# Side-chain swaps in a nanobody against a DUF7793 domain-containing protein

The target was a DUF7793 domain-containing protein from Chloroflexota.

Target sequence: MAYELEMRDDGILRMAFIGDMDQQDLEAFRQEFDPFLESATEAEPLRVLVDGSRSGKYTSGARKIFVDLYRSLKIGNVALVAAPRYSRVLVGFVLKATGRDNIHLFDSEEEGLAWLRGES

Starting nanobody, numbered sequentially rather than by an antibody scheme: QVQLVESGGGSVQAGGSLRLSCAASGRTSRINLMAWFRQAPGKERENVAVINWLSGRTYYAESVKGRFTISRDNAKNTVYLQMNSLKPEDTAVYYCAAALVITPRRPEPDTYDYWGQGTQVTVSS

Computed backbone of the complex, before any changes:
């Protein structure tokens, strides 16, 4: 099992990646993720909480998919929670490649959710 | 919690059709997947169809693809299974299931959080 994806009743999309990820794993994930992205707009972008606590290593092919995904202006703020070193390095690469500053790091899911709701 | 109640089971001759319904009640706001499973005597429970509750994306077991259709009615909190071109091999107890989390293991029964009690479908030759 390589991912979890949950649309919450508050409109925040929660996702997690479990273990090591290659290009095929992320392509399968995109099939479940893309419909949520299609329902978002630049005016009302998708808010995402990412549970990084179980993430592993990723391939260069997986990295490209993350960069391509995060270029969409229909993705708004992203809270990355409990990220291991590999995930934090990927985030730095993604932000540099996209020129955005929409991914922020948190120690807990509660803090991430509060930030996404505009409560912090 | 969530309660699931199946209906529409019964007996039909081969080649016939049946429509199953599964009504969800209780704390349904966090359901992300609904599914149909079936279990024939002496066999393990197997996935038949899955629907993403919010997006409407559907998935089918190869054995039923082209014959069965899963659908939803959000206003009634109900999922349906339209079963056409029924075969004796489709004879089983059919179960409705719901999951809070979408995973690549969606055909696996242990990824579902709530279950109905089942409805019998019998297809005679």

None of these binders was made or assayed; all structures and effects on binding are predictions.

## Design 1: R57T

The swap R57T, in CDR2 of the starting nanobody, raised computed binding. The arginine had formed a hydrogen bond with Q31 on a target helix, whereas the shorter threonine only grazed target P35. Giving up a hydrogen bond for so light a contact did not explain the gain, although it suggested that the bond was dispensable. This design became the running best.

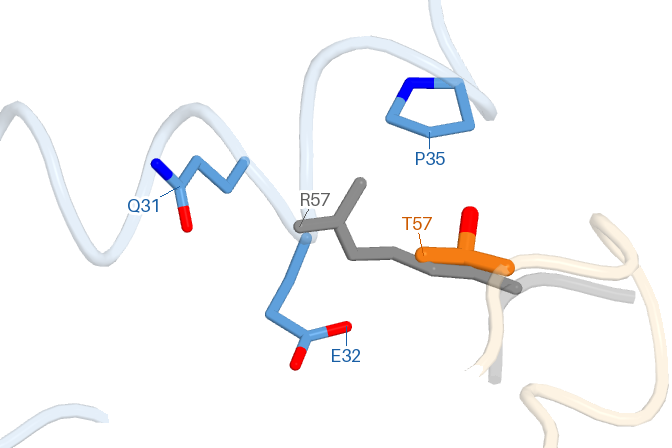
R57T beside target Q31, E32 and P35, with the old side chain in gray, the new one in orange and target residues in blue. Dashes in these pictures mark polar contacts in a single prediction; only those that persist from model to model count as bonds in the text.

## Design 2: Y59K

With Y59K in CDR2, predicted affinity was much lower. The tyrosine had made a hydrogen bond to target E32, and the lysine variant could not be placed reliably on the target. Although lysine complements glutamate in charge, it may have been a poor substitute for a rigid ring holding a hydroxyl in position. Y59 was retained.

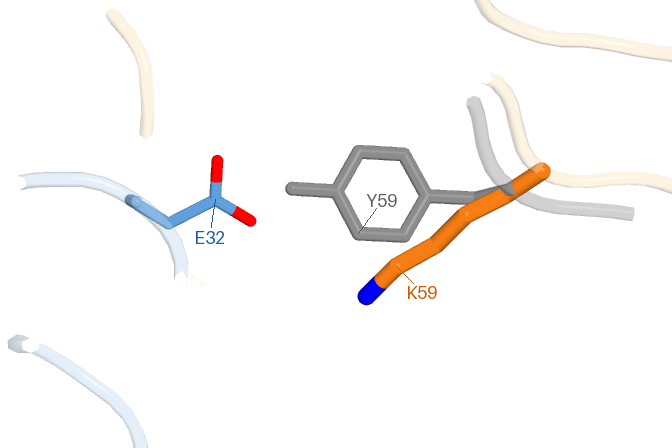
Y59K shown with target E32.

## Design 3: T111A

T111A, in CDR3, gave a better predicted binder. Neither threonine nor alanine made a persistent contact with the target, so the interface offered no direct explanation. Removing a polar, β-branched side chain may have influenced the conformation of the loop. A111 joined T57 in the running best.

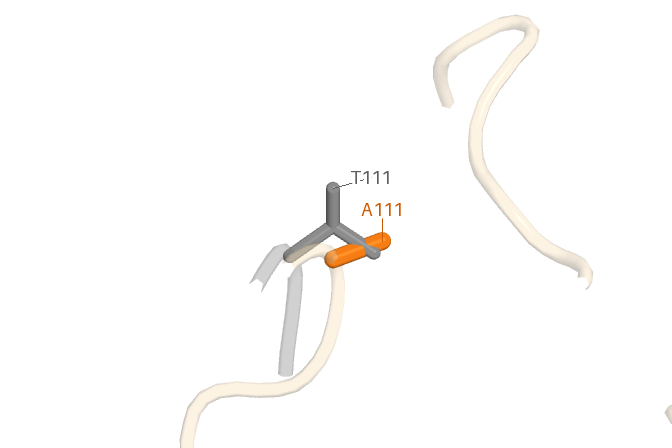
T111A, with no target residue near enough to be drawn.

## Design 4: N32V

Computed binding fell sharply with the CDR1 swap N32V. The asparagine had rested against E6 and M7 on a target strand and formed a hydrogen bond with the M7 backbone. With valine, no dependable binding mode emerged. A valine side chain cannot form hydrogen bonds, so loss of that polar anchor was a plausible cause. The swap was dropped.

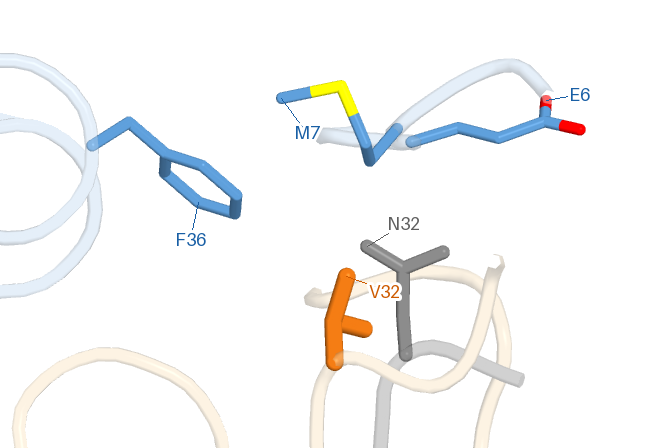
N32V alongside target E6, M7 and F36.

## Design 5: T57R

T57R, which restored the original CDR2 residue in the presence of A111, left predicted affinity essentially unchanged. The threonine's glancing contact with target P35 gave way to a hydrogen bond from arginine to the backbone of target Q31. Because the earlier advantage of threonine did not reappear, any preference at this position seemed weak or dependent on the rest of the sequence. The running best kept T57.

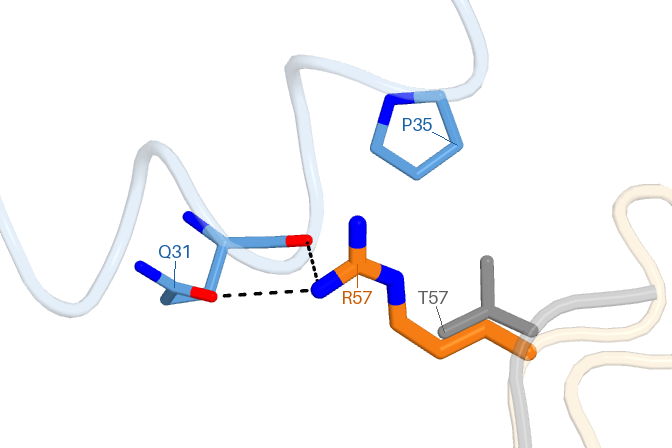
T57R near target Q31 and P35.

## Design 6: I102K

The CDR3 swap I102K produced a far poorer predicted binder. I102 had formed a main-chain hydrogen bond with the backbone of target L5 while nestling against target L5, E32 and F36, thereby spanning strand and helix. The lysine variant had no well-defined position on the target. Burying a charge beside leucine and phenylalanine probably cost more than the nearby glutamate could repay, and I102 was kept.

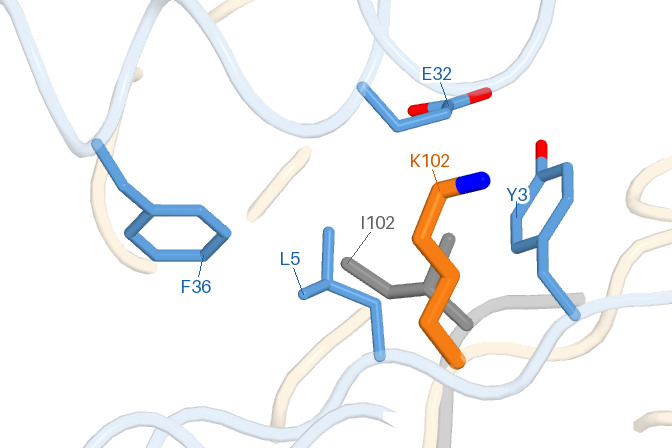
I102K superimposed on the earlier design's pose, with target Y3, L5, E32 and F36.

## Design 7: N32Q

Predicted affinity was lower with N32Q in CDR1. Glutamine preserved the hydrogen bond to the target M7 backbone and the contact with target E6, but no longer lay closely against M7. Binder V101 also lost its contact with target E6. The retained amide may explain why the penalty was milder than with valine, while the extra methylene apparently disturbed the surrounding fit. The running best was unchanged.

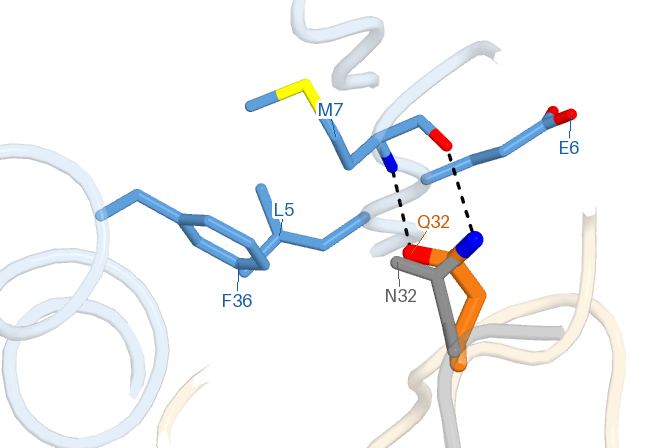
N32Q shown with target L5, E6, M7 and F36.

## Design 8: R105Y

R105Y, in CDR3, sent computed binding steeply down. The arginine had no lasting contact with the target, yet the tyrosine variant could not be assigned a reliable binding mode. The contacts did not account for this. An altered loop shape, or loss of positive charge near an acidic target surface, was a possible cause. R105 stayed.

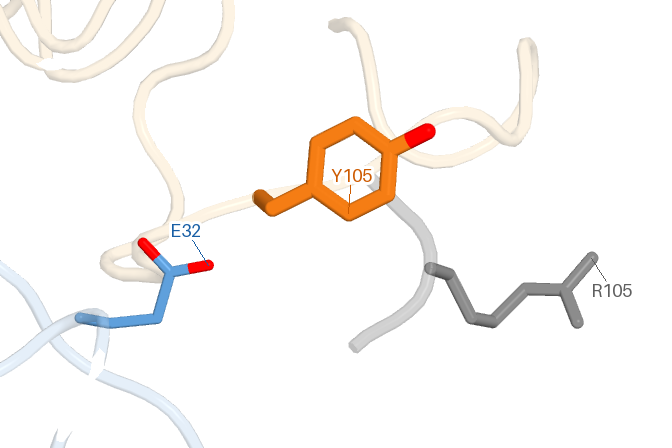
R105Y overlaid on the earlier design's pose, with target E32.

## Design 9: N32W

Introducing N32W into CDR1 made the nanobody a much poorer predicted binder. Where asparagine had fitted against target E6 and M7 and bonded to the M7 backbone, tryptophan left the arrangement of the complex uncertain. The indole was probably too bulky for the site and unable to reproduce the amide's hydrogen-bond geometry. The swap was not carried forward.

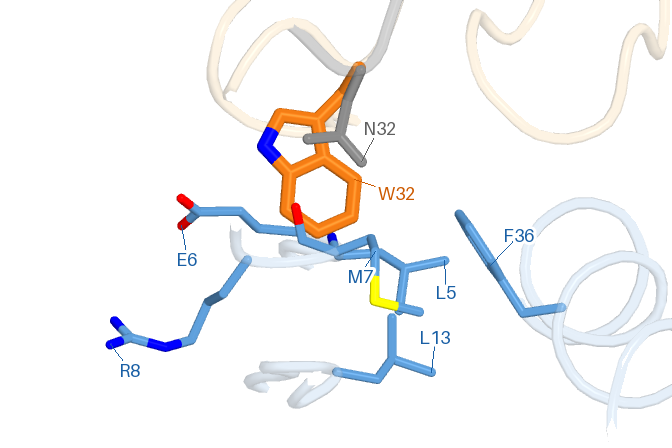
N32W placed on the earlier design's pose, among target L5, E6, M7, R8, L13 and F36.

## Design 10: L54T

Predicted affinity was far lower after L54T in CDR2. Leucine had lain against both M7 and F36 of the target, a hydrophobic patch shared between strand and helix. Threonine kept the contact with F36 but lost M7. A shorter, more polar side chain seemed to cover this patch inadequately, and the running best retained L54.

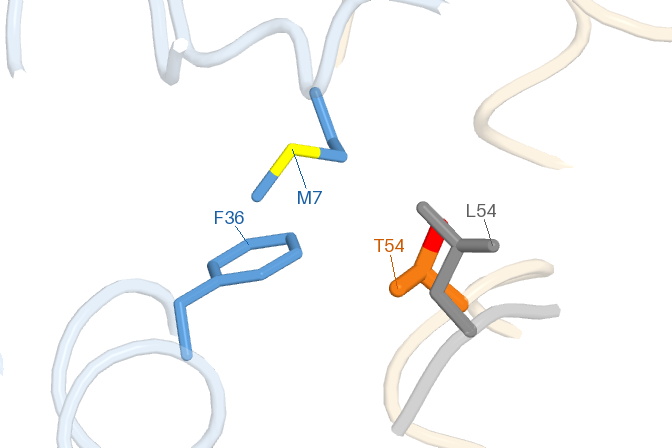
L54T next to target M7 and F36.

## Design 11: T103I

A large drop in computed binding followed the CDR3 swap T103I. Threonine had only brushed target Y3 and E4, and the isoleucine variant found no convincing placement. Such light contacts did not explain the size of the effect. Because the position lay between binder I102 and P104, both of which engaged the target strand, added bulk or loss of the hydroxyl may have unsettled that segment. T103 was kept.

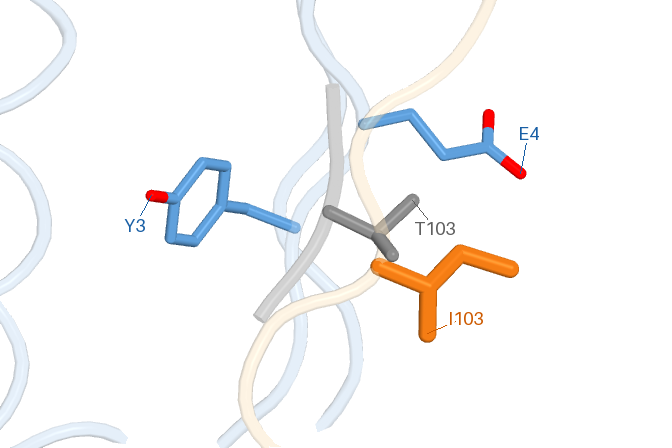
T103I beside target Y3 and E4.

## Design 12: S55Y

The design carrying S55Y in CDR2 was a far poorer predicted binder. Serine had made light contact with target P35; with tyrosine, the complex could not be modelled with confidence. There may have been too little room beside the helix for an aromatic ring. The swap was discarded.

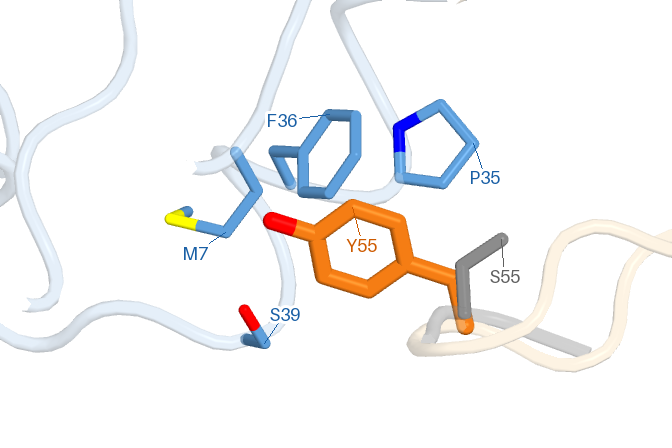
S55Y superimposed on the earlier design's pose, with target M7, P35, F36 and S39.

## Design 13: N52L

N52L, also in CDR2, lowered predicted affinity greatly. Asparagine had just reached target F36, and the leucine variant had no trustworthy orientation on the target. Proximity to a phenylalanine was thus not enough to make leucine suitable. Its branched, nonplanar end may have fitted poorly in the space occupied by the flat amide. The running best stayed as it was.

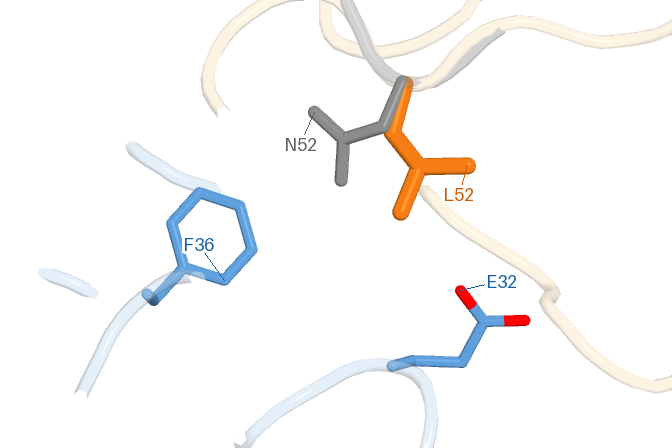
N52L overlaid on the earlier design's pose, with target E32 and F36.

## Design 14: S29T, L54F and T57R

Computed binding went up when S29T in CDR1 was combined with L54F and T57R in CDR2. Binder S29 had formed a hydrogen bond with target D9, which T29 only skimmed. F54 maintained the leucine's contacts with target M7 and F36. R57 replaced a marginal contact with target P35 by lying along target Q31 and hydrogen bonding to its backbone and side chain.

An aromatic ring generally suits methionine and phenylalanine neighbours, and the closer engagement of Q31 may also have helped. However, T57R alone had been neutral and the other swaps were not tried separately, so the gain could not be assigned to any one of them. All three entered the running best, alongside A111.

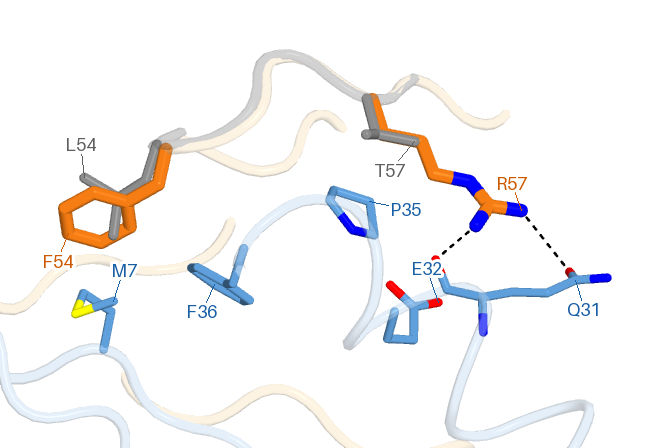
L54F and T57R with target M7, Q31, E32, P35 and F36.

## Design 15: N52M

With N52M in CDR2, predicted affinity was higher. The asparagine's faint contact with target F36 was replaced by packing of methionine against target E32, while binder R106 lost its salt bridge to that glutamate. Being flexible and unbranched, methionine may have settled along the aliphatic part of E32 in a way that leucine could not, although those swaps were made in different backgrounds. M52 was carried forward.

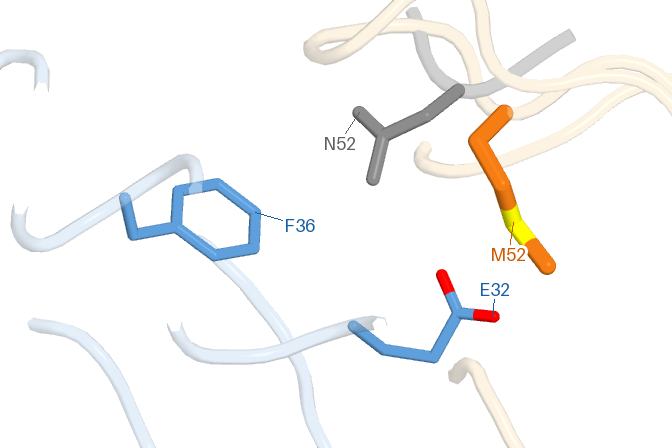
N52M near target E32 and F36.

## Design 16: F54W

The CDR2 swap F54W yielded a poorer predicted binder. Tryptophan contacted target M7 and F36 just as phenylalanine had, so no lost partner explained the decline. Together with the threonine result, this suggested a preferred size range that included leucine and phenylalanine, with the indole somewhat too large. F54 remained in the running best.

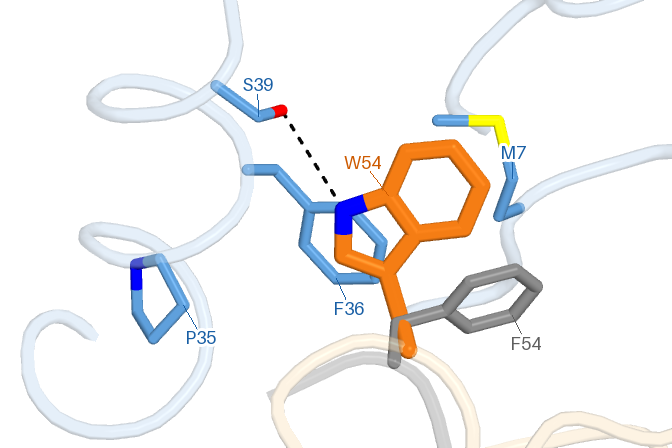
F54W among target M7, P35, F36 and S39.

## Design 17: N32S

Computed binding dropped steeply with N32S in CDR1. Serine only grazed target M7, losing the asparagine's backbone hydrogen bond and its close fit against target E6 and M7. Elsewhere, binder R57 gained a hydrogen bond to target Q31 and binder I102 gained contact with target F36, but these did not compensate. Serine was polar but probably too short to reach the backbone. N32 was retained.

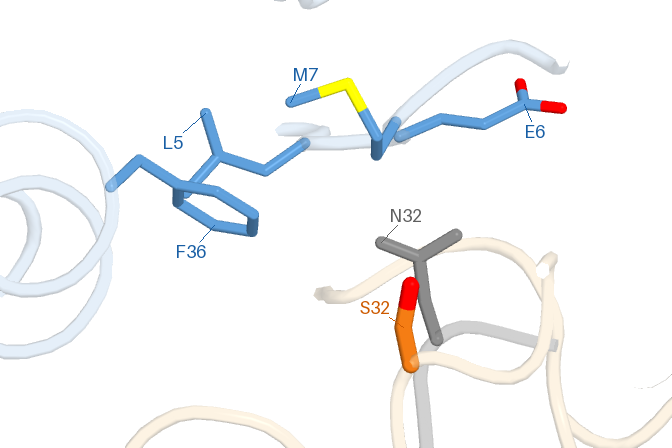
N32S alongside target L5, E6, M7 and F36.

## Design 18: L100R

L100R, in CDR3, resulted in much lower predicted affinity. Leucine had made marginal contact with target E6. Arginine instead lightly touched target Y3 and E4, and the nanobody sat differently on the target. It formed no salt bridge despite the nearby glutamates. The leucine may have mattered mainly by supporting the loop's shape, and the swap was not kept.

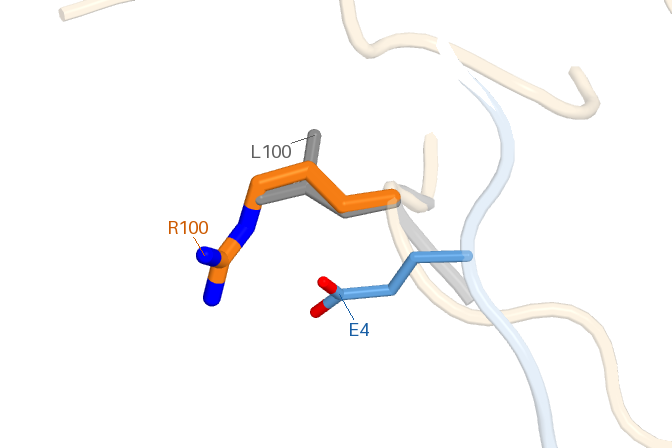
L100R with target E4, the earlier binder being superimposed on the new pose.

## The final design

Design 15 was the best overall and a far better predicted binder than the starting nanobody, with a confidently modelled interface. It carried S29T, N52M, L54F and T111A; position 57 had returned to its original arginine.

Final sequence: QVQLVESGGGSVQAGGSLRLSCAASGRTTRINLMAWFRQAPGKERENVAVIMWFSGRTYYAESVKGRFTISRDNAKNTVYLQMNSLKPEDTAVYYCAAALVITPRRPEPDAYDYWGQGTQVTVSS

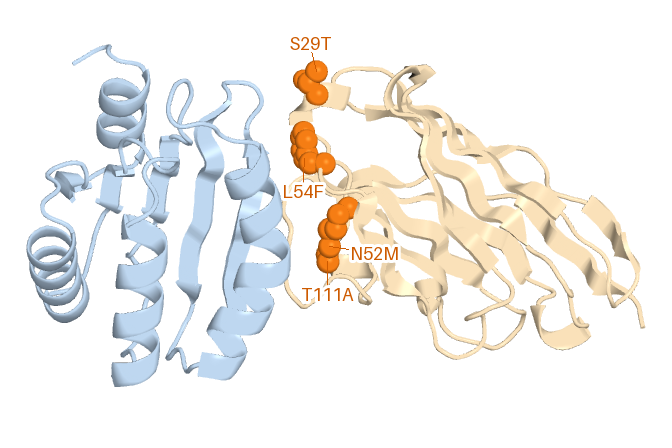
The whole final complex, with the target in pale blue, the binder in pale orange and side chains that differ from the start as orange spheres.

## What the predictions favored

The predictions favored a binder that spanned the target strand around Y3 to M7 and the helical surface from Q31 to F36. Along the strand, binder I102 paired with the backbone of target L5 and laid a hydrophobic side chain against target L5 and E32. Binder V101 covered target E4 and E6, and binder P104 met target Y3. Binder position 32 called for a short amide to bond with the target M7 backbone: glutamine was less suitable, and valine, serine and tryptophan much less so. In the final model, binder R27 and R30 added salt bridges to target D9 and E6, respectively, although neither arginine was varied.

In CDR2, the favored side chains were a medium-sized hydrophobic group at 54 against target M7 and F36, methionine at 52 and tyrosine at 59 against target E32, and a small residue at 55 beside target P35. Binder position 57 accepted either threonine or arginine.

The predictions argued against placing positive charge at binder positions 59, 100 or 102, however acidic the neighbouring surface. They also disfavored leucine at 52, threonine or tryptophan at 54, and tyrosine at 55. Sparse contact did not mean that a position was free to change: the swaps at binder L100, T103 and R105 all sharply reduced computed binding, whereas alanine at 111 raised it without any steady contact with the target.